# Minibinder mutants against adenylate kinase

Target, adenylate kinase: MLLHIIGASCSGTTTLGQHLSARLSRPFFDTDDFFWESTDPPFQIKRNPEVRNWLLTNALETHSDAIVSGSLLGWGEEWKPDAAVFLWIPADIRLERLKARELQRYGPEALTAPDRREAFEAFLTWAAQYDDPAFTGRSRRRQEEWLATLGCPVLKILGDTSVAERVERVTAWLTMLSGEPANTLP

Starting binder: SRLERLFEQARKAKTMREFKRLYRMIMAEIERELAATGDLAAYNAAERELQRIIAEFLERMRQ

The predicted pose of the binder on its target:
Amino acid sequence: MLLHIIGASCSGTTTLGQHLSARLSRPFFDTDDFFWESTDPPFQIKRNPEVRNWLLTNALETHSDAIVSGSLLGWGEEWKPDAAVFLWIPADIRLERLKARELQRYGPEALTAPDRREAFEAFLTWAAQYDDPAFTGRSRRRQEEWLATLGCPVLKILGDTSVAERVERVTAWLTMLSGEPANTLP
Amino acid sequence: SRLERLFEQARKAKTMREFKRLYRMIMAEIERELAATGDLAAYNAAERELQRIIAEFLERMRQ
Repeated sequence: MLLHIIGASCSGTTTLGQHLSARLSRPFFDTDDFFWESTDPPFQIKRNPEVRNWLLTNALETHSDAIVSGSLLGWGEEWKPDAAVFLWIPADIRLERLKARELQRYGPEALTAPDRREAFEAFLTWAAQYDDPAFTGRSRRRQEEWLATLGCPVLKILGDTSVAERVERVTAWLTMLSGEPANTLP
Repeated sequence: SRLERLFEQARKAKTMREFKRLYRMIMAEIERELAATGDLAAYNAAERELQRIIAEFLERMRQ
């Protein structure tokens, strides 16, 4: 079973993927590890899209079961999951968590140095547009359109639910899809 | 170095099977050197060269 987890930045996709990986004993892949070149600090230089795709498909080739979290739009569409999970949380909660994560990644200077604060505030303004259906960037609408192209079952988990609750919902859902004891599923 | 010899072989690789084998050997060598030296700048430079080699191989396979 190949599982894809998608949602906005700080919707909890990585955390869910890591917990499911441990629970189900399946390898976990974060698309950010393929999207970005290795730098210090991280998340500075985008990798060539063809190289991203090759690296991802090469890593997944040896795994019949895997969990992938993050966006593949524009570079990873050749990889097809057997099932997908969409996470969404209210914008105010998501943006609060995004600010906390940026401070953890880059330290308090991210908010105090004038050029870094300006870049951080621009990033938050950009991220706030996720729920606007008219936004031309990575929006909820664009991700839902992407999910519609996958041709696989999709579970949507809406709201700020706990990781434990999300793990239980996903594992119950995957058991239903696999149908091992109930191979009456078509 | 061993890494440079592996890079040279990867630049000349003619099949996807051969290239994937060399890729695994290159990654193992890059990771070994990082573990031994802690040199992140050398790791990043090697990883960047590997990306260029991958892109060039994929271009050759399209021909």

All structures and effects on binding described here come from prediction, not from laboratory measurement.

## 1. I54M+A55S

Given I54M+A55S, predicted binding drops. On helix 3, binder I54 rests against target V51 and W54, while binder A55 grazes target N48 and V51. The mutant has no reliable pose; a flexible methionine and a polar serine may suit this largely hydrophobic patch less well.

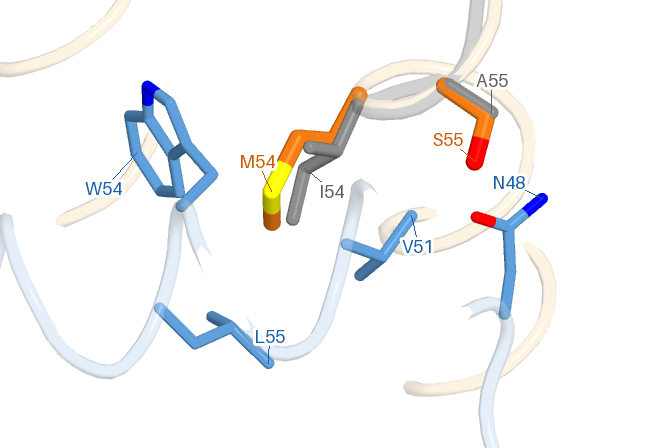
I54M+A55S on the earlier pose near target N48, V51, W54 and L55, with old side chains gray, new ones orange and target residues blue. Each close-up shows one of several predicted models, with close polar atoms joined by dashes; the text follows the consensus of the predictions, so the two can differ.

## 2. F19W+K20S

Against the starting design, F19W+K20S is predicted to bind far worse. Binder F19 and K20, on helix 2, both contact target W54, and the lysine forms a salt bridge with target E61. The mutant's placement is uncertain, but serine cannot supply that charge, and tryptophan may be too bulky.

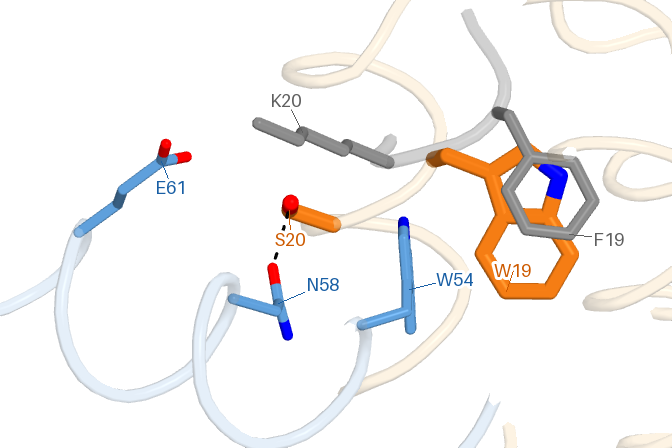
F19W+K20S beside target W54, N58 and E61.

## 3. F19N+R62E

Modeling suggests that with F19N+R62E the binder loses much of its affinity. No dependable complex emerges. F19N removes an aromatic neighbor of target W54, and R62E replaces a salt bridge to target E50 with likely repulsion. Either could account for the loss.

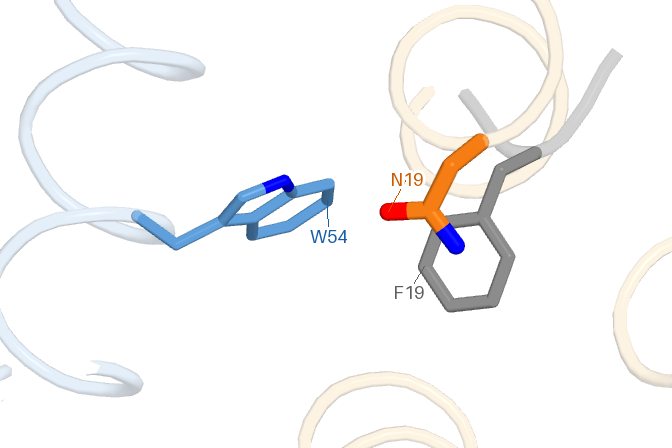
F19N beside target W54.

## 4. N44H+A55I

The N44H+A55I mutant is expected to associate about as readily as the starting design. Binder N44 hydrogen-bonds to target S38; histidine bonds to that residue's backbone and also reaches target T39. Binder I55 sits more snugly than alanine against target N48 and V51, and binder Q51 gains a hydrogen bond to target E37. These added contacts bring no clear benefit, so the starting design stays.

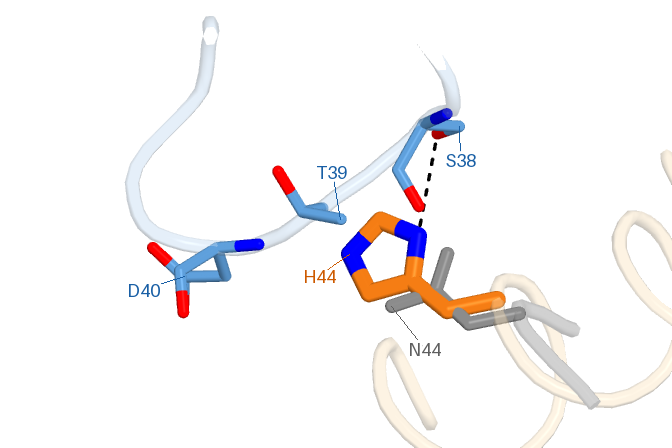
N44H beside target S38, T39 and D40.

## 5. I54T+L58I

With I54T+L58I, computed binding falls sharply. Binder I54 and L58 together cover target E50, V51 and W54. Threonine offers less hydrophobic surface and isoleucine branches differently from leucine, which may loosen the fit, though the mutant's pose is too uncertain to tell.

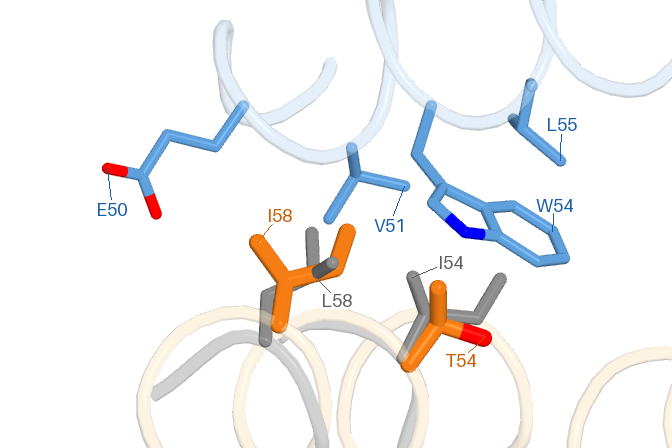
I54T+L58I on the earlier pose, with target E50, V51, W54 and L55.

## 6. N44L+L58F

Compared with the starting design, N44L+L58F has far worse predicted binding and no trustworthy pose. Leucine's side chain cannot keep the hydrogen bond to target S38, and a rigid phenylalanine may fit poorly where binder L58 meets target E50 and W54.

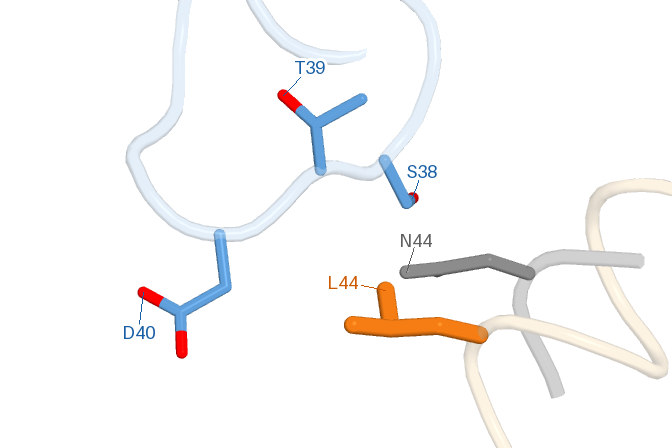
N44L beside target S38, T39 and D40.

## 7. F19N+Q51K

Upon F19N+Q51K, the binder suffers a large loss of modeled affinity and cannot be placed reliably. The binder ring beside target W54 is again missing. Binder Q51 originally touches target E37 and hydrogen-bonds to target R47, whose positive charge may repel a lysine.

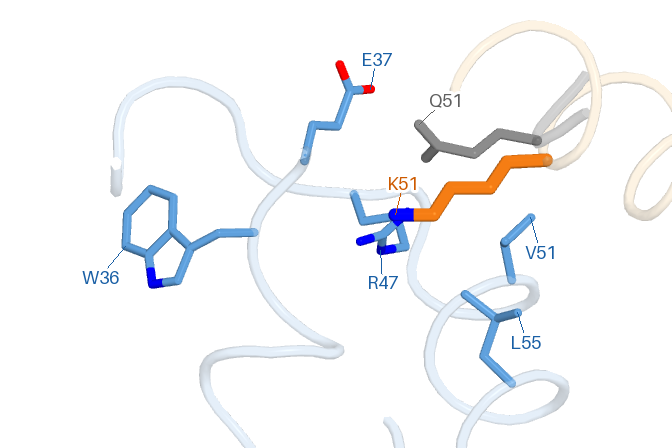
Q51K on the earlier pose, with target W36, E37, R47, V51 and L55.

## 8. I54F+A55T

The I54F+A55T mutant is predicted to associate far less readily than the starting design, and its contacts are unresolved. Phenylalanine may crowd target V51 and W54 where isoleucine fits. Binder position 55 accepts a larger residue in mutant 4, which casts suspicion on I54F without clearing the polar threonine.

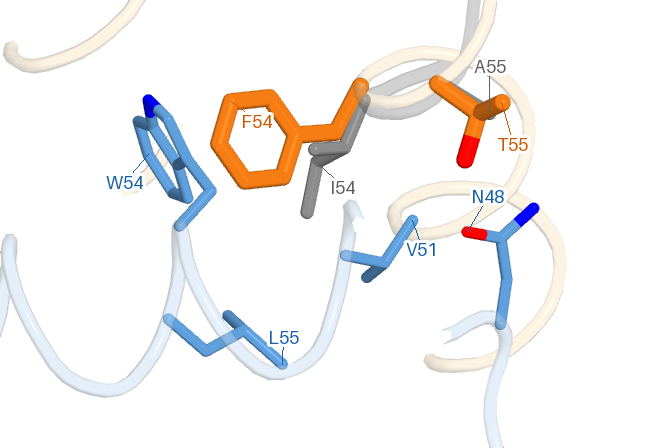
I54F+A55T on the earlier pose, with target N48, V51, W54 and L55.

## 9. Y23I+R48K

Given Y23I+R48K, expected binding drops steeply. Binder Y23 lies against target W54 and L55, whereas binder R48 only brushes target E37. Losing the broad aromatic ring seems the likelier cause, but there is no firm pose to check.

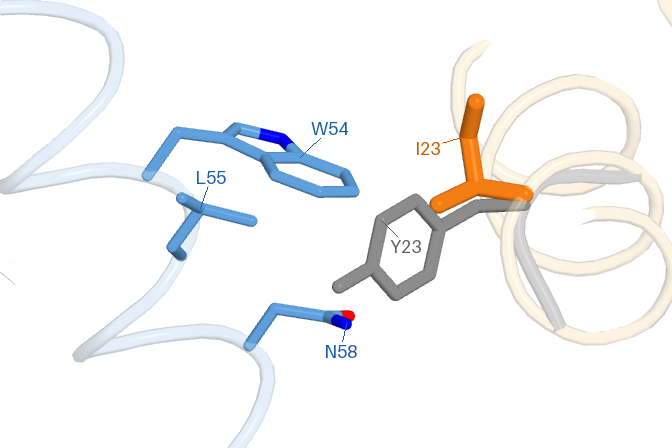
Y23I on the earlier pose, with target W54, L55 and N58.

## 10. E47K+R62K

Set against the starting design, E47K+R62K is predicted to bind far better and becomes the best design so far. Binder E47 gives up a salt bridge with target R47, and its replacement merely skims target S38. Binder K62 keeps the bridge to target E50. These contacts do not explain the gain, although a positive charge may suit the acidic target loop bearing E37 and D40.

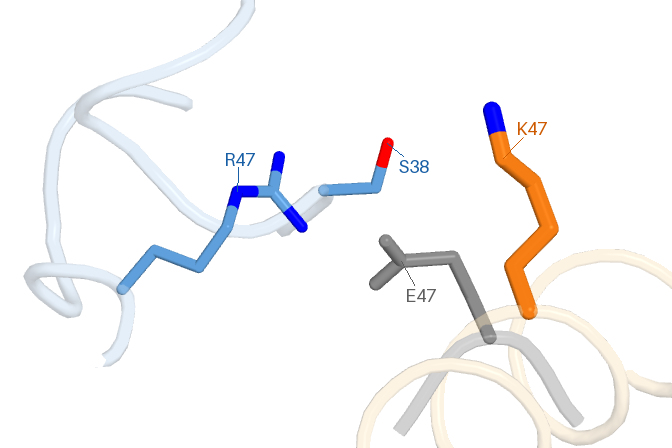
E47K beside target S38 and R47.

## 11. R48N+K62R

Modeling suggests that with R48N+K62R the binder gains further affinity. Binder R48 makes only glancing contact with target S38, while the shorter asparagine hydrogen-bonds to its backbone, plausibly steadying the loop. Binder position 62 returns to arginine and still pairs with target E50. The best design so far is now the start plus E47K+R48N.

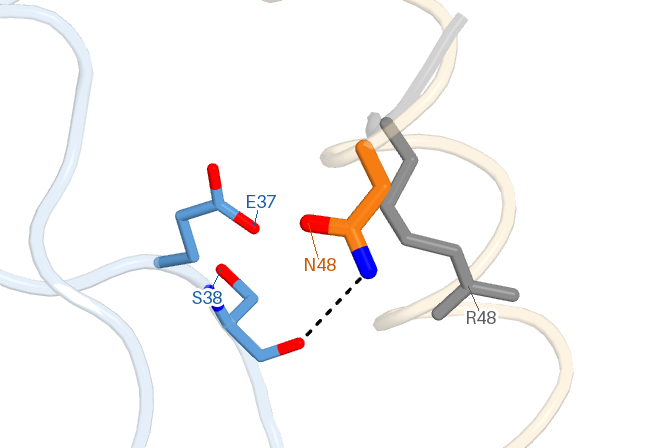
R48N beside target E37 and S38.

## 12. N48T+Q51K

The N48T+Q51K mutant is expected to associate far less readily than the best design so far, and it finds no convincing pose. Threonine may not reach the backbone of target S38. Lysine replaces a glutamine that hydrogen-bonds to target E37 and R47, again risking repulsion from the arginine.

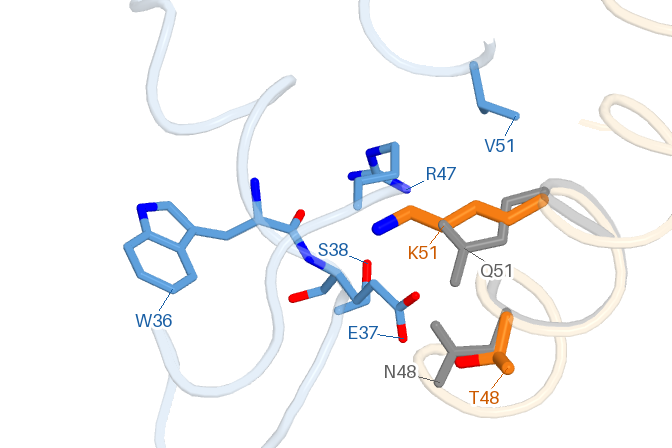
N48T+Q51K on the earlier pose, with target W36, E37, S38, R47 and V51.

## 13. N44R+N48R

With N44R+N48R, predicted binding falls a long way. Binder R44 retains contact with target S38 and T39 and adds a salt bridge to target D40, while binder R48 keeps the backbone hydrogen bond. However, binder K47 leaves target S38, and binder Q51 loses its bond to target E37 as it settles against target R47. Two long cations may disturb their neighbors more than the new bridge repays.

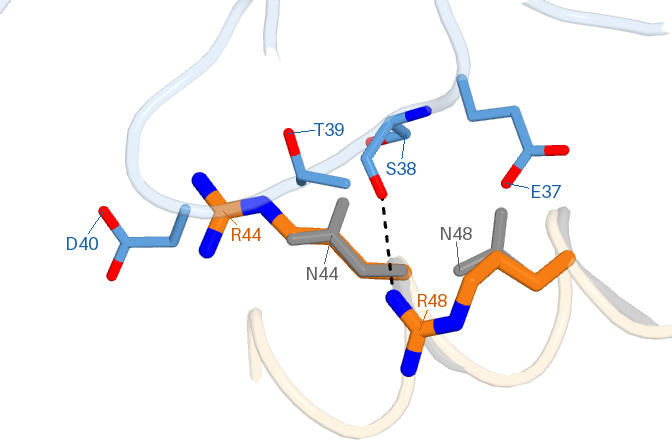
N44R+N48R beside target E37, S38, T39 and D40.

## 14. N48K+I54W

Relative to the best design so far, N48K+I54W is computed to bind far worse, with no reliable placement. Tryptophan probably overfills the space binder I54 occupies against target V51, W54 and L55. Lysine may also forfeit the hydrogen bond to target S38.

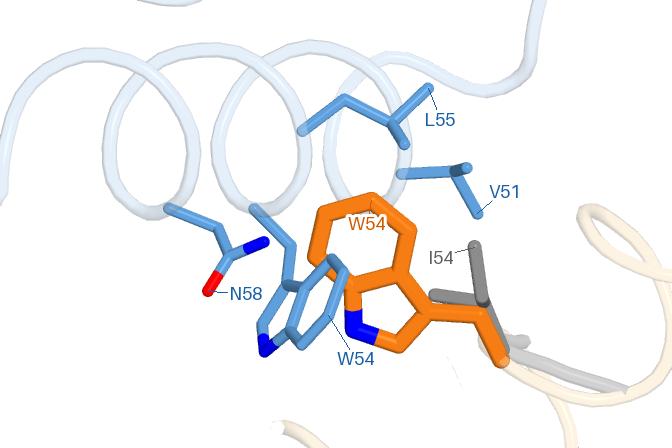
I54W on the earlier pose, with target V51, W54, L55 and N58.

## 15. N44S+I54M

Upon N44S+I54M, the binder loses much of its predicted affinity, and its pose becomes uncertain. Serine may cover target S38 and T39 less well than asparagine. I54M features in a second losing pair, suggesting that the target's hydrophobic patch prefers isoleucine's shape.

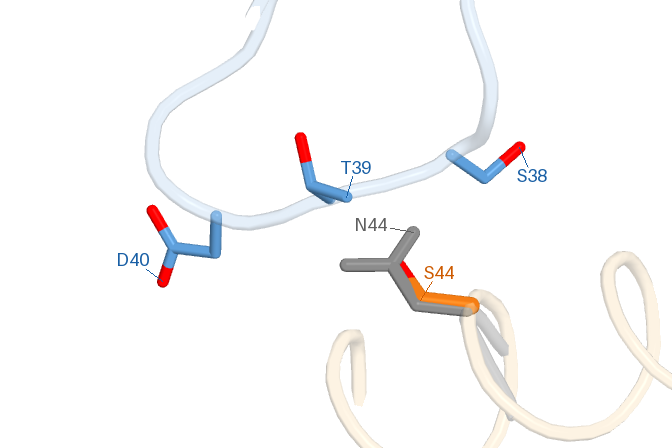
N44S on the earlier pose, with target S38, T39 and D40.

## 16. S1G+Q51D

The S1G+Q51D mutant is predicted to associate more readily than the best design so far, and both mutations are kept. Binder position 51 trades hydrogen bonds to target E37 and R47 for a salt bridge with that arginine, lying against both it and target V51. Binder position 1, in a loop, has no lasting target contact before or after, so the charge pair is the likelier cause, though it is not tested alone.

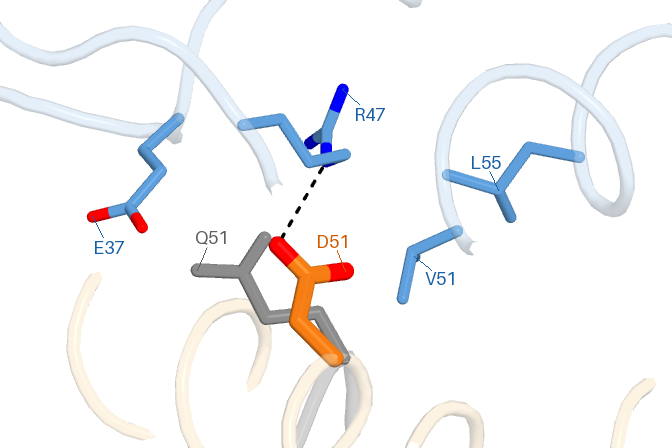
Q51D beside target E37, R47, V51 and L55.

## What the predictions favor

The best design overall carries S1G+E47K+R48N+Q51D and is predicted to bind far better than the start, with a confidently modeled interface.

Final binder: GRLERLFEQARKAKTMREFKRLYRMIMAEIERELAATGDLAAYNAAKNELDRIIAEFLERMRQ

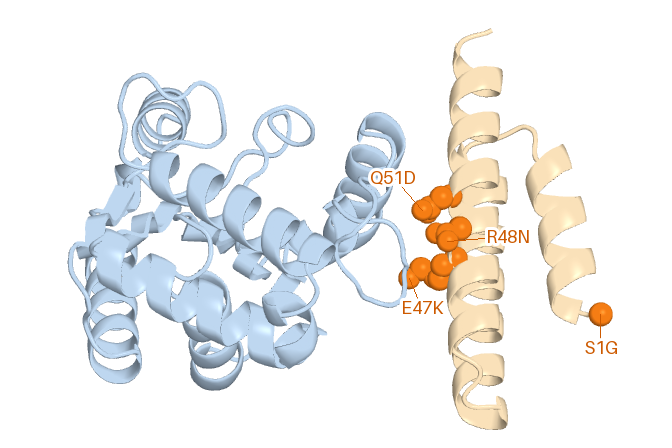
The final complex, with the target pale blue, the binder pale orange and side chains that differ from the start as orange spheres.

The predictions favor a hydrophobic cradle around target W54, built from binder M16, F19, K20 and Y23 on helix 2 and I54 and L58 on helix 3. Aromatic rings at 19 and 23 and branched aliphatic side chains at 54 and 58 appear worth keeping. Every mutant altering one of these four fares worse, although each also carries a second mutation. On the flanks, positive binder residues at 20 and 62 pair with target E61 and E50, respectively.

Toward the target's loops, the favored binder has compact hydrogen-bonding side chains, N44 and N48, at target S38, a lysine at binder position 47, and an aspartate at binder position 51 facing target R47. The predictions argue against lysine at binder 51, arginines at both 44 and 48, and bulkier, more flexible or polar replacements for I54. An extra contact or salt bridge does not by itself ensure better predicted binding.